Researcher: The binder covers a largely helical surface of a MarR family transcriptional regulator for hemolysin from Desulfobaculum, where hydrophobic patches lie among charged side chains.

The target sequence is: MGKGKVEPLEDAPLNLGYAVADVAKSWRSLLDEKMKPLGMSGARWIALICLHDFGPTSQKELAEAIGVEGPTLVRLLDRLEQDGWVKRKVCPTDRRVKMIEIQEKAYAFLDQFINIAQGIKDCITKDIPSKDLMTTLSVLITLRDRLHELNSTST

The starting design, a 63-residue minibinder, is: QKFFSFSDLSLFAYLVLPFDTLEELFKKARKEAKSSGDHGSFFKFFRKSFDELLEELEKELKE

A model of the two together, with the target as the first chain:
């Protein structure tokens, strides 16, 4: 199979799975580089983006969304709460559950994130038809949904 | 999670969609997922709204 007919710049095999992973990693890495001068690197800014996008979220749900272990998330949230970015509250219906909410301080950061992300987006999507980008996202969503279904039924 | 956490797919959406459009889709998904309380429900509703957007755009292109 012709997998791994890589560009001269990369010596890794190219298939859909690796290409998607490489783009996600590269995009996240570039955003992380831009977030560092704002005092936001690693999982810190990703957690804030997820909380903004999802709304109030449990610690368990946030750990799963970010892809970190629970103890790692606890340490991350301790720092974010100490710095005033988030607040944890006991769930009214289940006192074993803590819900995490983004705080007003984070909105200024989110605006900066959007501006930075827009600049990168303008650069790397130049001359790519919007239809192709939207089709790509549609395919990725479909693949994710099917993978989630398989994981749910394989237990 | 390895390669395809929900955060990775969310970041792809930021790359692909106009931010105003993305915010509208997220807002709609948050509202619908609120009563479910399940993280997976948020993405299900996001996908539904995104698919409706694609269908609308395809109709306009046929004009």

Modeller: Every structure and outcome here is predicted, and none rests on a binding measurement. Each round makes substitutions in the binder and is compared with the running best, initially the starting design.

Researcher: Briefly, what do p.Phe12Gly and p.Phe46Leu mean for binding?

Modeller: They are predicted to impair it greatly. Phe12 in helix 1 lies against target Val23, Ala24 and Leu140, while Phe46 in helix 3 only grazes target Ile141. Glycine removes a hydrophobic side chain and favors helices poorly, which may matter, but the variant has no reliable placement to inspect.

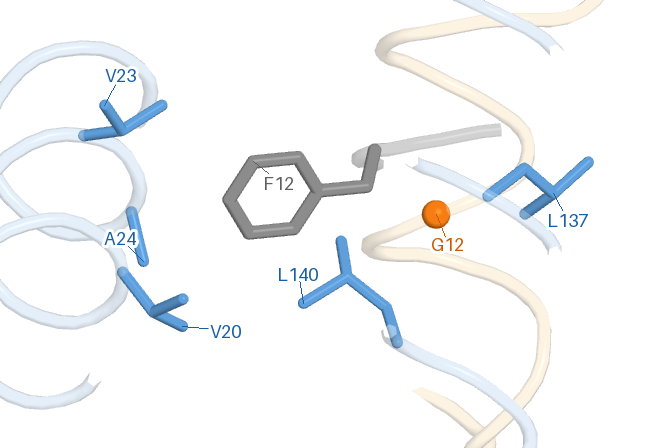
Binder p.Phe12Gly near target Val23, Ala24 and Leu140, with the old side chain gray, the new orange and target residues blue. These views use one predicted model apiece and draw its polar contacts as dashes; only those that persist from model to model count as bonds in the text.

Researcher: Would you expect p.Leu17Asn with p.Phe26Tyr to destabilise the complex?

Modeller: Yes, severely, leaving its predicted arrangement uncertain. Loop residue Leu17 touches target Met134 and hydrogen-bonds through its backbone to target Lys121. Phe26 in helix 2 rests against target Asp53. Both substitutions add polarity, perhaps where it is poorly accommodated.

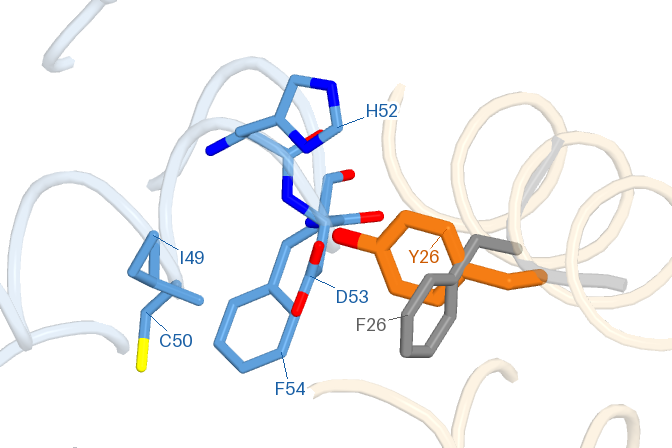
Binder p.Phe26Tyr, overlaid on the earlier pose, near target His52, Asp53 and Phe54.

Researcher: What do p.Leu9Tyr and p.Arg30Val do to the strength of the complex?

Modeller: They weaken it sharply in the prediction, with no dependable binding position. Leu9 in helix 1 meets target Ile141 and Arg144, where tyrosine may be too bulky. Arg30 in helix 2 hydrogen-bonds to the backbone of target His52 and Asp53, which valine's side chain cannot do.

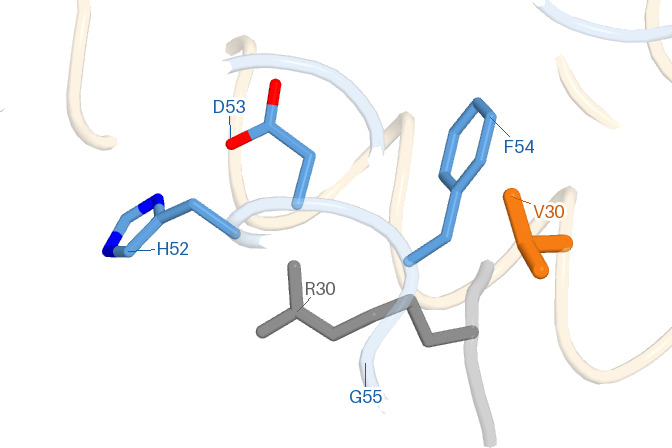
Binder p.Arg30Val near target His52, Asp53 and Phe54.

Researcher: Do p.Ser5Ala, p.Phe12Asp and p.Leu61Met bring a gain in affinity?

Modeller: No, predicted affinity falls steeply, and the placement is unreliable. Loop residue Ser5 hydrogen-bonds to target Ala65's backbone, and Leu61 in helix 3 brushes target Lys131. Alanine lacks serine's hydroxyl, and aspartate would bring charge into Phe12's hydrophobic patch, a plausible but unisolated cause.

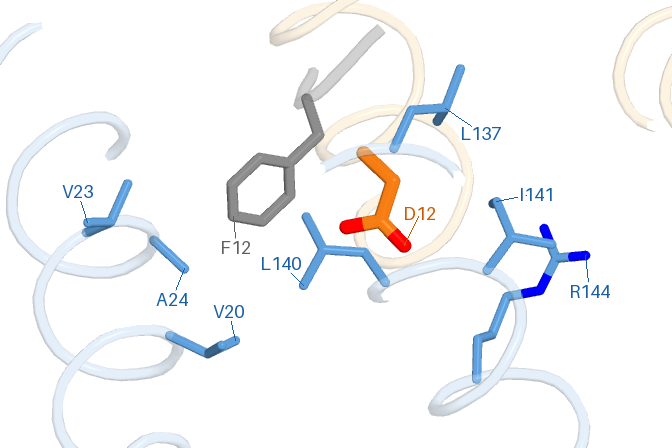
Binder p.Phe12Asp near target Val23, Ala24 and Leu140.

Researcher: Good or bad for binding: p.Phe6Leu, p.Phe50Leu and p.Asp51Gln?

Modeller: Good, as predicted, and this becomes the running best. In helix 1, Leu6 keeps target Phe54 and Ala65 and adds Arg144. In helix 3, Leu50 holds target Met134, Leu137 and Ser138 but loses Ile141. Gln51 hydrogen-bonds to target Ser138, which aspartate scarcely reached, so its extra length may help.

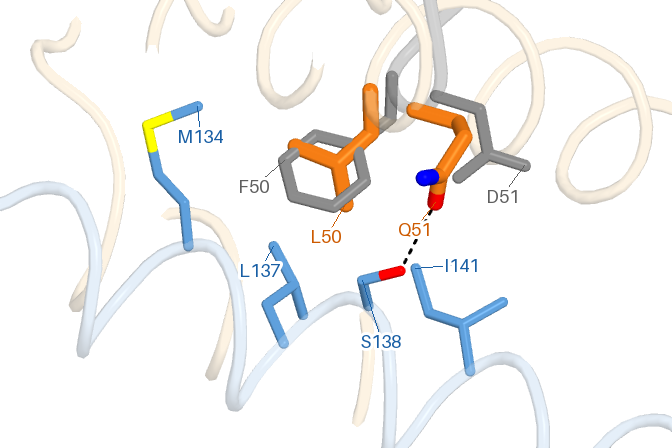
Binder p.Phe50Leu and p.Asp51Gln near target Met134, Leu137, Ser138 and Ile141.

Researcher: In short, how do p.Ser7Phe, p.Phe26Leu and p.Glu58Ile affect binding?

Modeller: They impair predicted binding, so they are dropped. In helix 1, Phe7 trades serine's side-chain bond to target Ala65 for contact with Trp45, Ile46, Ile49 and Cys50. Ile58 in helix 3 shifts from target Lys131 to Met134 and Thr135. Leu26 still touches target Asp53, but binder Ser10 loses its hydrogen bond there. The contacts identify no clear culprit.

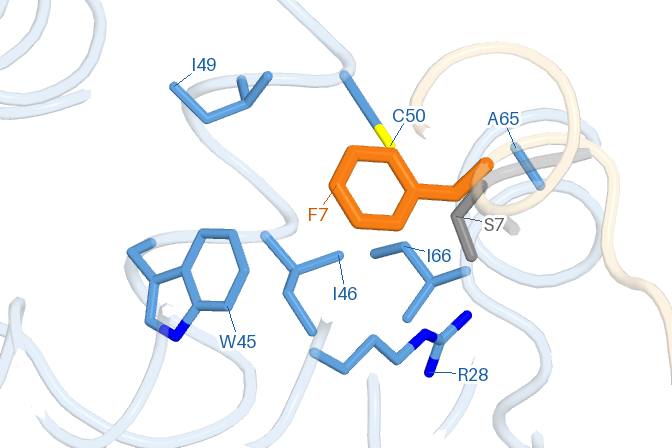
Binder p.Ser7Phe near target Trp45, Ile46, Ile49 and Cys50.

Researcher: Would p.Arg30Met, p.Phe42His and p.Leu50Val destabilise the complex?

Modeller: Yes, it is likely much less stable, and no trustworthy arrangement emerges. Methionine cannot reproduce Arg30's hydrogen bonds. Histidine makes position 42 in helix 3 more polar beside target Asp53 and Phe54, and valine shortens Leu50's reach toward target Leu137. Any of these could contribute.

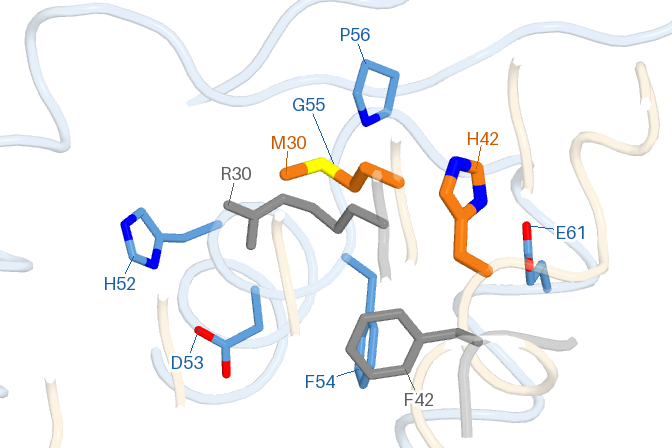
Binder p.Arg30Met and p.Phe42His near target His52, Asp53 and Phe54.

Researcher: What do p.Leu11Met, p.Leu53Tyr and p.Leu54Val do to the complex?

Modeller: They are predicted to weaken it greatly. Met11 in helix 1 keeps target Trp45 and the backbone bond to Trp27, trading Arg28 for closer contact with Trp27. Positions 53 and 54 in helix 3 still meet target Met134, while binder Ser10 loses target Asp53 and Phe54. These shifts hardly explain so large a drop.

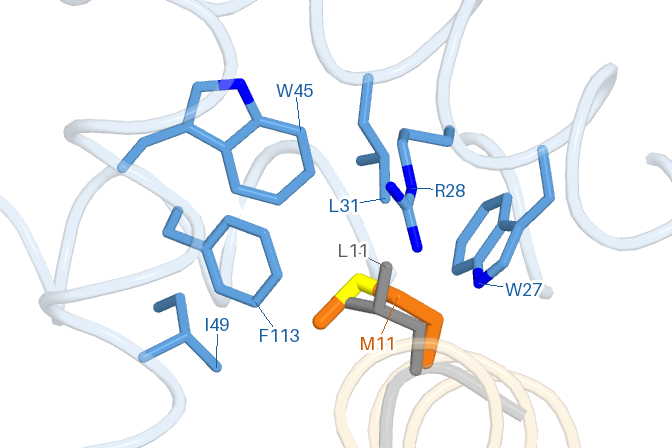
Binder p.Leu11Met near target Trp27, Arg28 and Trp45.

Researcher: Is there an affinity gain from p.Leu9Val, p.Phe12Ile and p.Phe19Ile?

Modeller: No, computed affinity declines. Val9 keeps target Ile141 but loses Leu140 and Arg144. Ile12 leaves target Val23 and Ala24 and makes only glancing contacts. Ile19 in helix 2 loses target Ala117, though it gains a backbone bond to Gln118. The smaller side chains seem to underfill the surface.

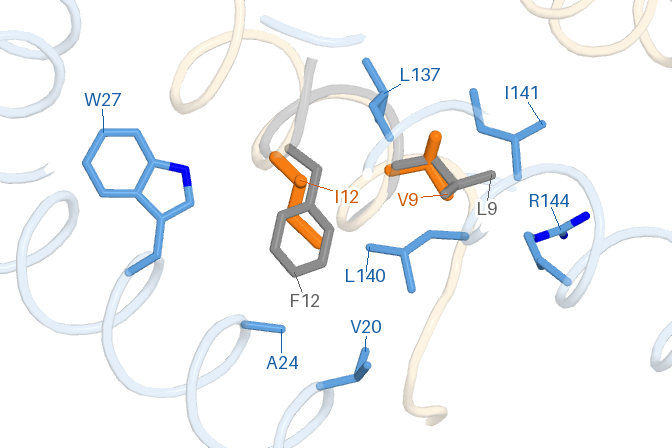
Binder p.Phe12Ile and p.Leu9Val near target Ala24, Leu140, Ile141 and Arg144.

Researcher: Are p.Glu23Pro, p.Glu58Lys and p.Leu61Ala good or bad for binding?

Modeller: Neither, by prediction, so the running best stays. Position 23 in helix 2 exchanges a hydrogen bond to target His52 for contact with Asp53. Lys58 moves from target Lys131 to Met134 and Thr135, and position 61 remains marginal. Gains and losses may cancel.

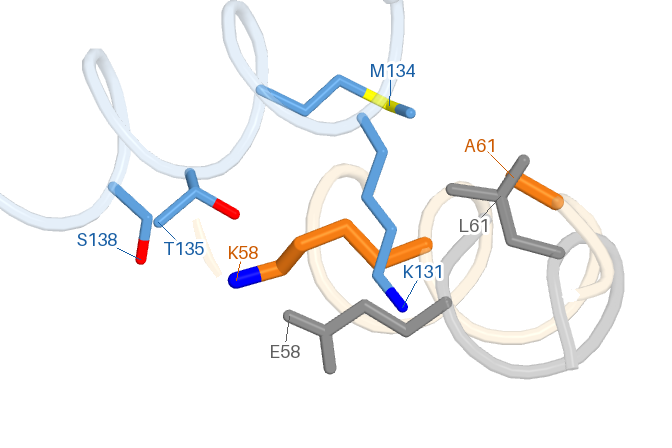
Binder p.Glu58Lys and p.Leu61Ala near target Lys131, Met134 and Thr135, with the old binder overlaid on the new pose.

Researcher: Briefly, what about p.Ser7Phe, p.Leu11Met and p.Phe43Glu?

Modeller: They improve predicted binding and are carried forward. Phe7 gives up serine's side-chain bond and nestles among target Arg28, Trp45, Ile46 and Cys50. Met11 leaves target Arg28 and Trp45 to lie against Trp27. Glu43 in helix 3 swaps target Phe54 for a salt bridge with Arg144. Phe7 and Met11 each appeared in a losing round, so their companions evidently matter.

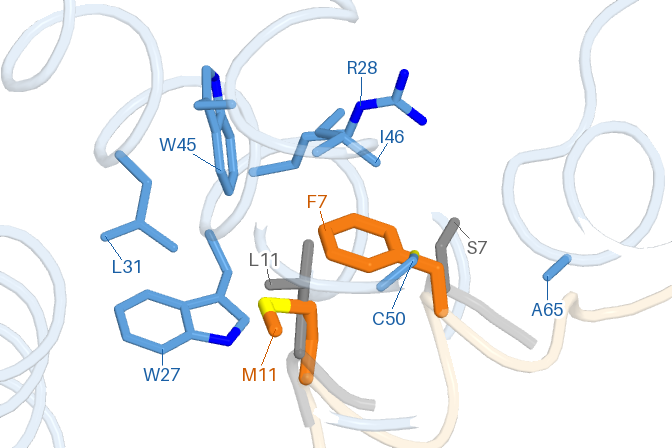
Binder p.Ser7Phe and p.Leu11Met near target Trp27, Arg28, Trp45 and Ile46.

Researcher: Would you expect p.Pro18Lys, p.Phe26Asp and p.Phe42Arg to destabilise the complex?

Modeller: Yes, drastically, with no credible placement predicted. Loop residue Pro18 skims target Lys121, Phe26 covers target Asp53 and Phe54, and Phe42 also meets that Phe54. The substitutions remove aromatic cover and could set like charges beside target Lys121 and Asp53.

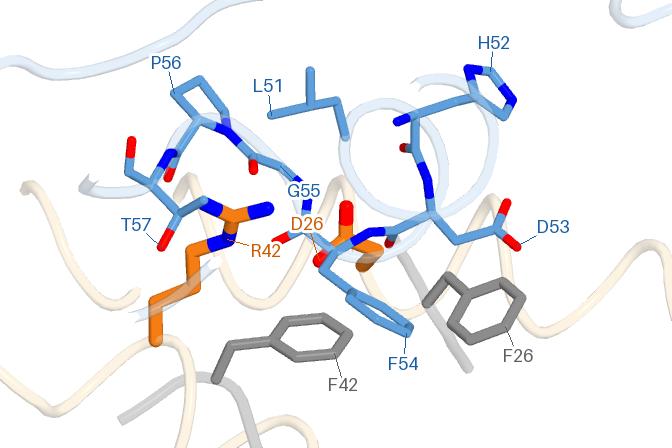
Binder p.Phe42Arg and p.Phe26Asp, overlaid on the earlier pose, near target Asp53 and Phe54.

Researcher: What do p.Phe3Leu and p.Phe7Tyr do to the complex's strength?

Modeller: They weaken the modelled complex. Loop position 3, previously without a steady partner, just reaches target His148 and Asn151. Tyr7 keeps target Ile46 and Cys50 but loses Arg28 and Trp45, suggesting its hydroxyl fits this mostly hydrophobic site poorly.

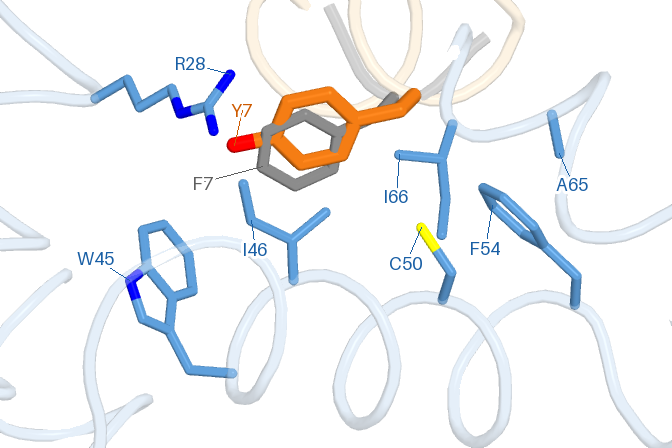
Binder p.Phe7Tyr near target Arg28, Trp45, Ile46 and Cys50.

Researcher: Do p.Phe3Trp and p.Phe4Lys raise affinity?

Modeller: No, predicted affinity is about unchanged, and neither is kept. Trp3 finds target Phe54, Glu61, Glu64 and Ala65, while Lys4 abandons phenylalanine's contact and backbone bond with target Arg144. Binder Ser5 switches from target Ala65 to Arg144 and His148. The loop seems to trade one comparable arrangement for another.

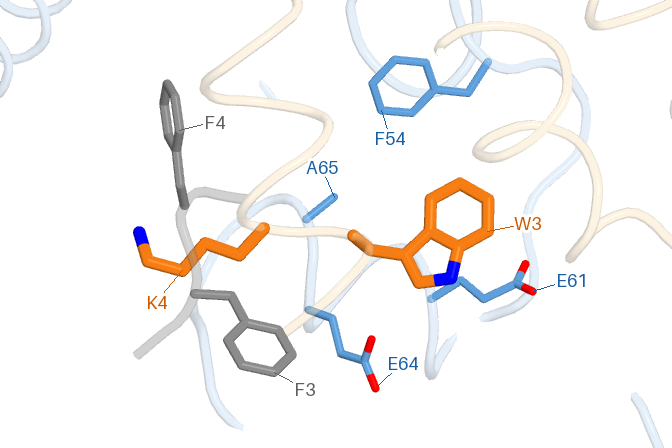
Binder p.Phe3Trp and p.Phe4Lys near target Phe54, Glu61, Glu64 and Ala65, with the old binder overlaid on the new pose.

Researcher: Good or bad: p.Glu58Ile with p.Lys62Gly?

Modeller: Good for predicted binding, giving a new running best. Glu58 hardly reached target Thr135, whereas Ile58 rests on both it and Met134, plausibly extending helix 3's hydrophobic face. Position 62, previously without steady contact, grazes target Lys131. Ile58 also featured in a losing round, so it guarantees nothing alone.

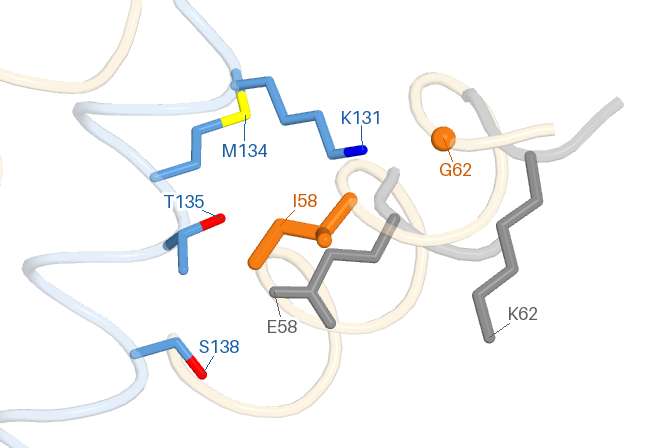
Binder p.Glu58Ile and p.Lys62Gly near target Lys131, Met134 and Thr135.

Researcher: How do p.Lys2Ser, p.Ser5Thr and p.Asp8Glu affect binding?

Modeller: Negligibly, the prediction says, so they are left behind. Loop position 2 still has no stable partner, and Thr5 preserves the hydrogen bond to target Ala65. Glu8 in helix 1 loses aspartate's salt bridge to target Arg28, which therefore looks dispensable here.

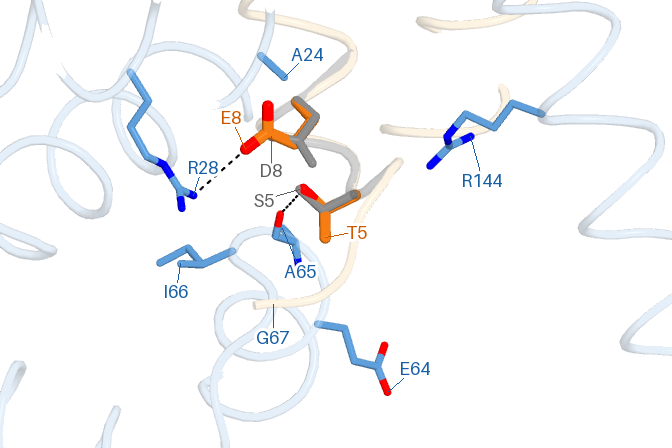
Binder p.Ser5Thr and p.Asp8Glu near target Arg28 and Ala65.

Researcher: Would p.Phe19Arg, p.Arg47Val and p.Gln51Arg destabilise the complex?

Modeller: No, stability likely stays about the same, and the running best stands. Arg19 keeps target Ile114 but trades Ala117, Gln118 and Lys121 for a salt bridge with Asp53. Val47 in helix 3 loses the salt bridge to target Asp145. Arg51 takes it over, perhaps compensating, while losing target Ser138.

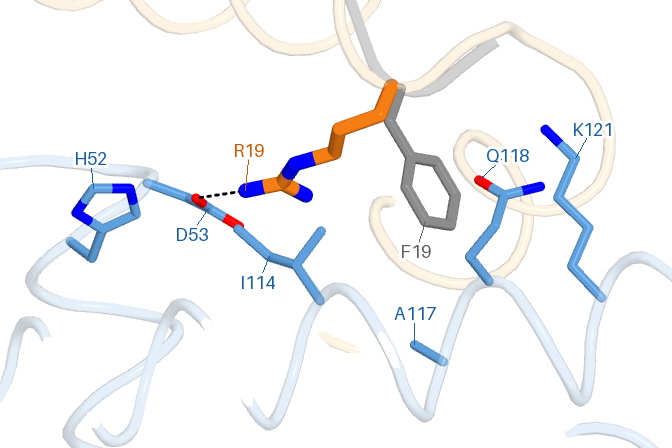
Binder p.Phe19Arg near target Asp53, Ile114, Ala117 and Gln118.

Researcher: What do p.Phe42Trp and p.Leu54Ala do to the complex?

Modeller: They weaken it greatly in the prediction. Trp42 retains target Phe54 and adds Thr57, but Ala54 loses target Met134 and Leu137, keeping only Ser138. Lost hydrophobic cover is a plausible cause, although tryptophan's bulk could also contribute.

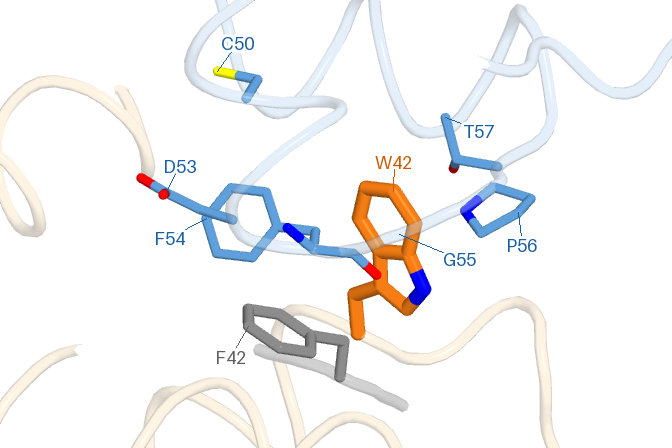
Binder p.Phe42Trp near target Phe54 and Thr57.

Researcher: Do p.Phe4Met and p.Leu15Ile bring an affinity gain?

Modeller: Yes, predicted affinity improves, and both are kept. Met4 preserves the contact and backbone bond with target Arg144. Ile15 in helix 1 holds target Trp27 and Ile124 but releases Lys121, and binder Phe3 gains target Leu147. Such small changes leave the reason unclear.

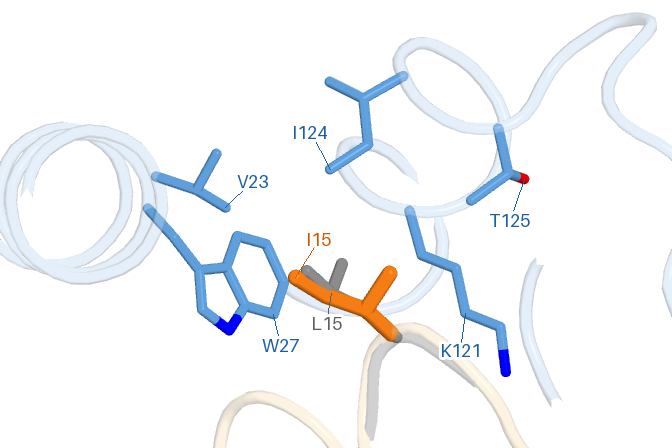
Binder p.Leu15Ile near target Trp27, Lys121 and Ile124.

Researcher: Which design is best overall?

Modeller: That last one, predicted to be far better than the start, with a confidently modelled interface. It carries p.Phe4Met, p.Phe6Leu, p.Ser7Phe, p.Leu11Met, p.Leu15Ile, p.Phe43Glu, p.Phe50Leu, p.Asp51Gln, p.Glu58Ile and p.Lys62Gly.

Its sequence is: QKFMSLFDLSMFAYIVLPFDTLEELFKKARKEAKSSGDHGSFEKFFRKSLQELLEELIKELGE

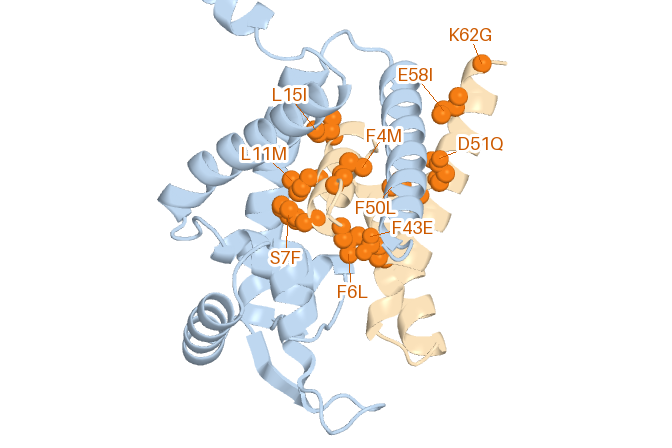
The final complex, with the target pale blue, the binder pale orange and side chains differing from the start as orange spheres.

Researcher: What does this target want from a binder?

Modeller: The predictions favor a hydrophobic helix 1, with Phe7 against target Trp45 and Ile46, Phe12 against Val23 and Ala24, and Met11 and Ile15 against Trp27. Along helix 3, they favor aliphatic Leu50, Leu54 and Ile58 over the target stretch from Met134 to Ile141. Binder Phe26 and Phe42 cover target Phe54, with Arg30 bonding to the nearby backbone. Binder Glu43, Arg47 and Gln51 supply polar partners for target Arg144, Asp145 and Ser138.

They disfavor shrinking or charging Phe12, shortening Leu54, adding a hydroxyl to Phe7, and replacing Phe26, Arg30 or Phe42. Because substitutions always came in groups, each of these preferences remains an inference.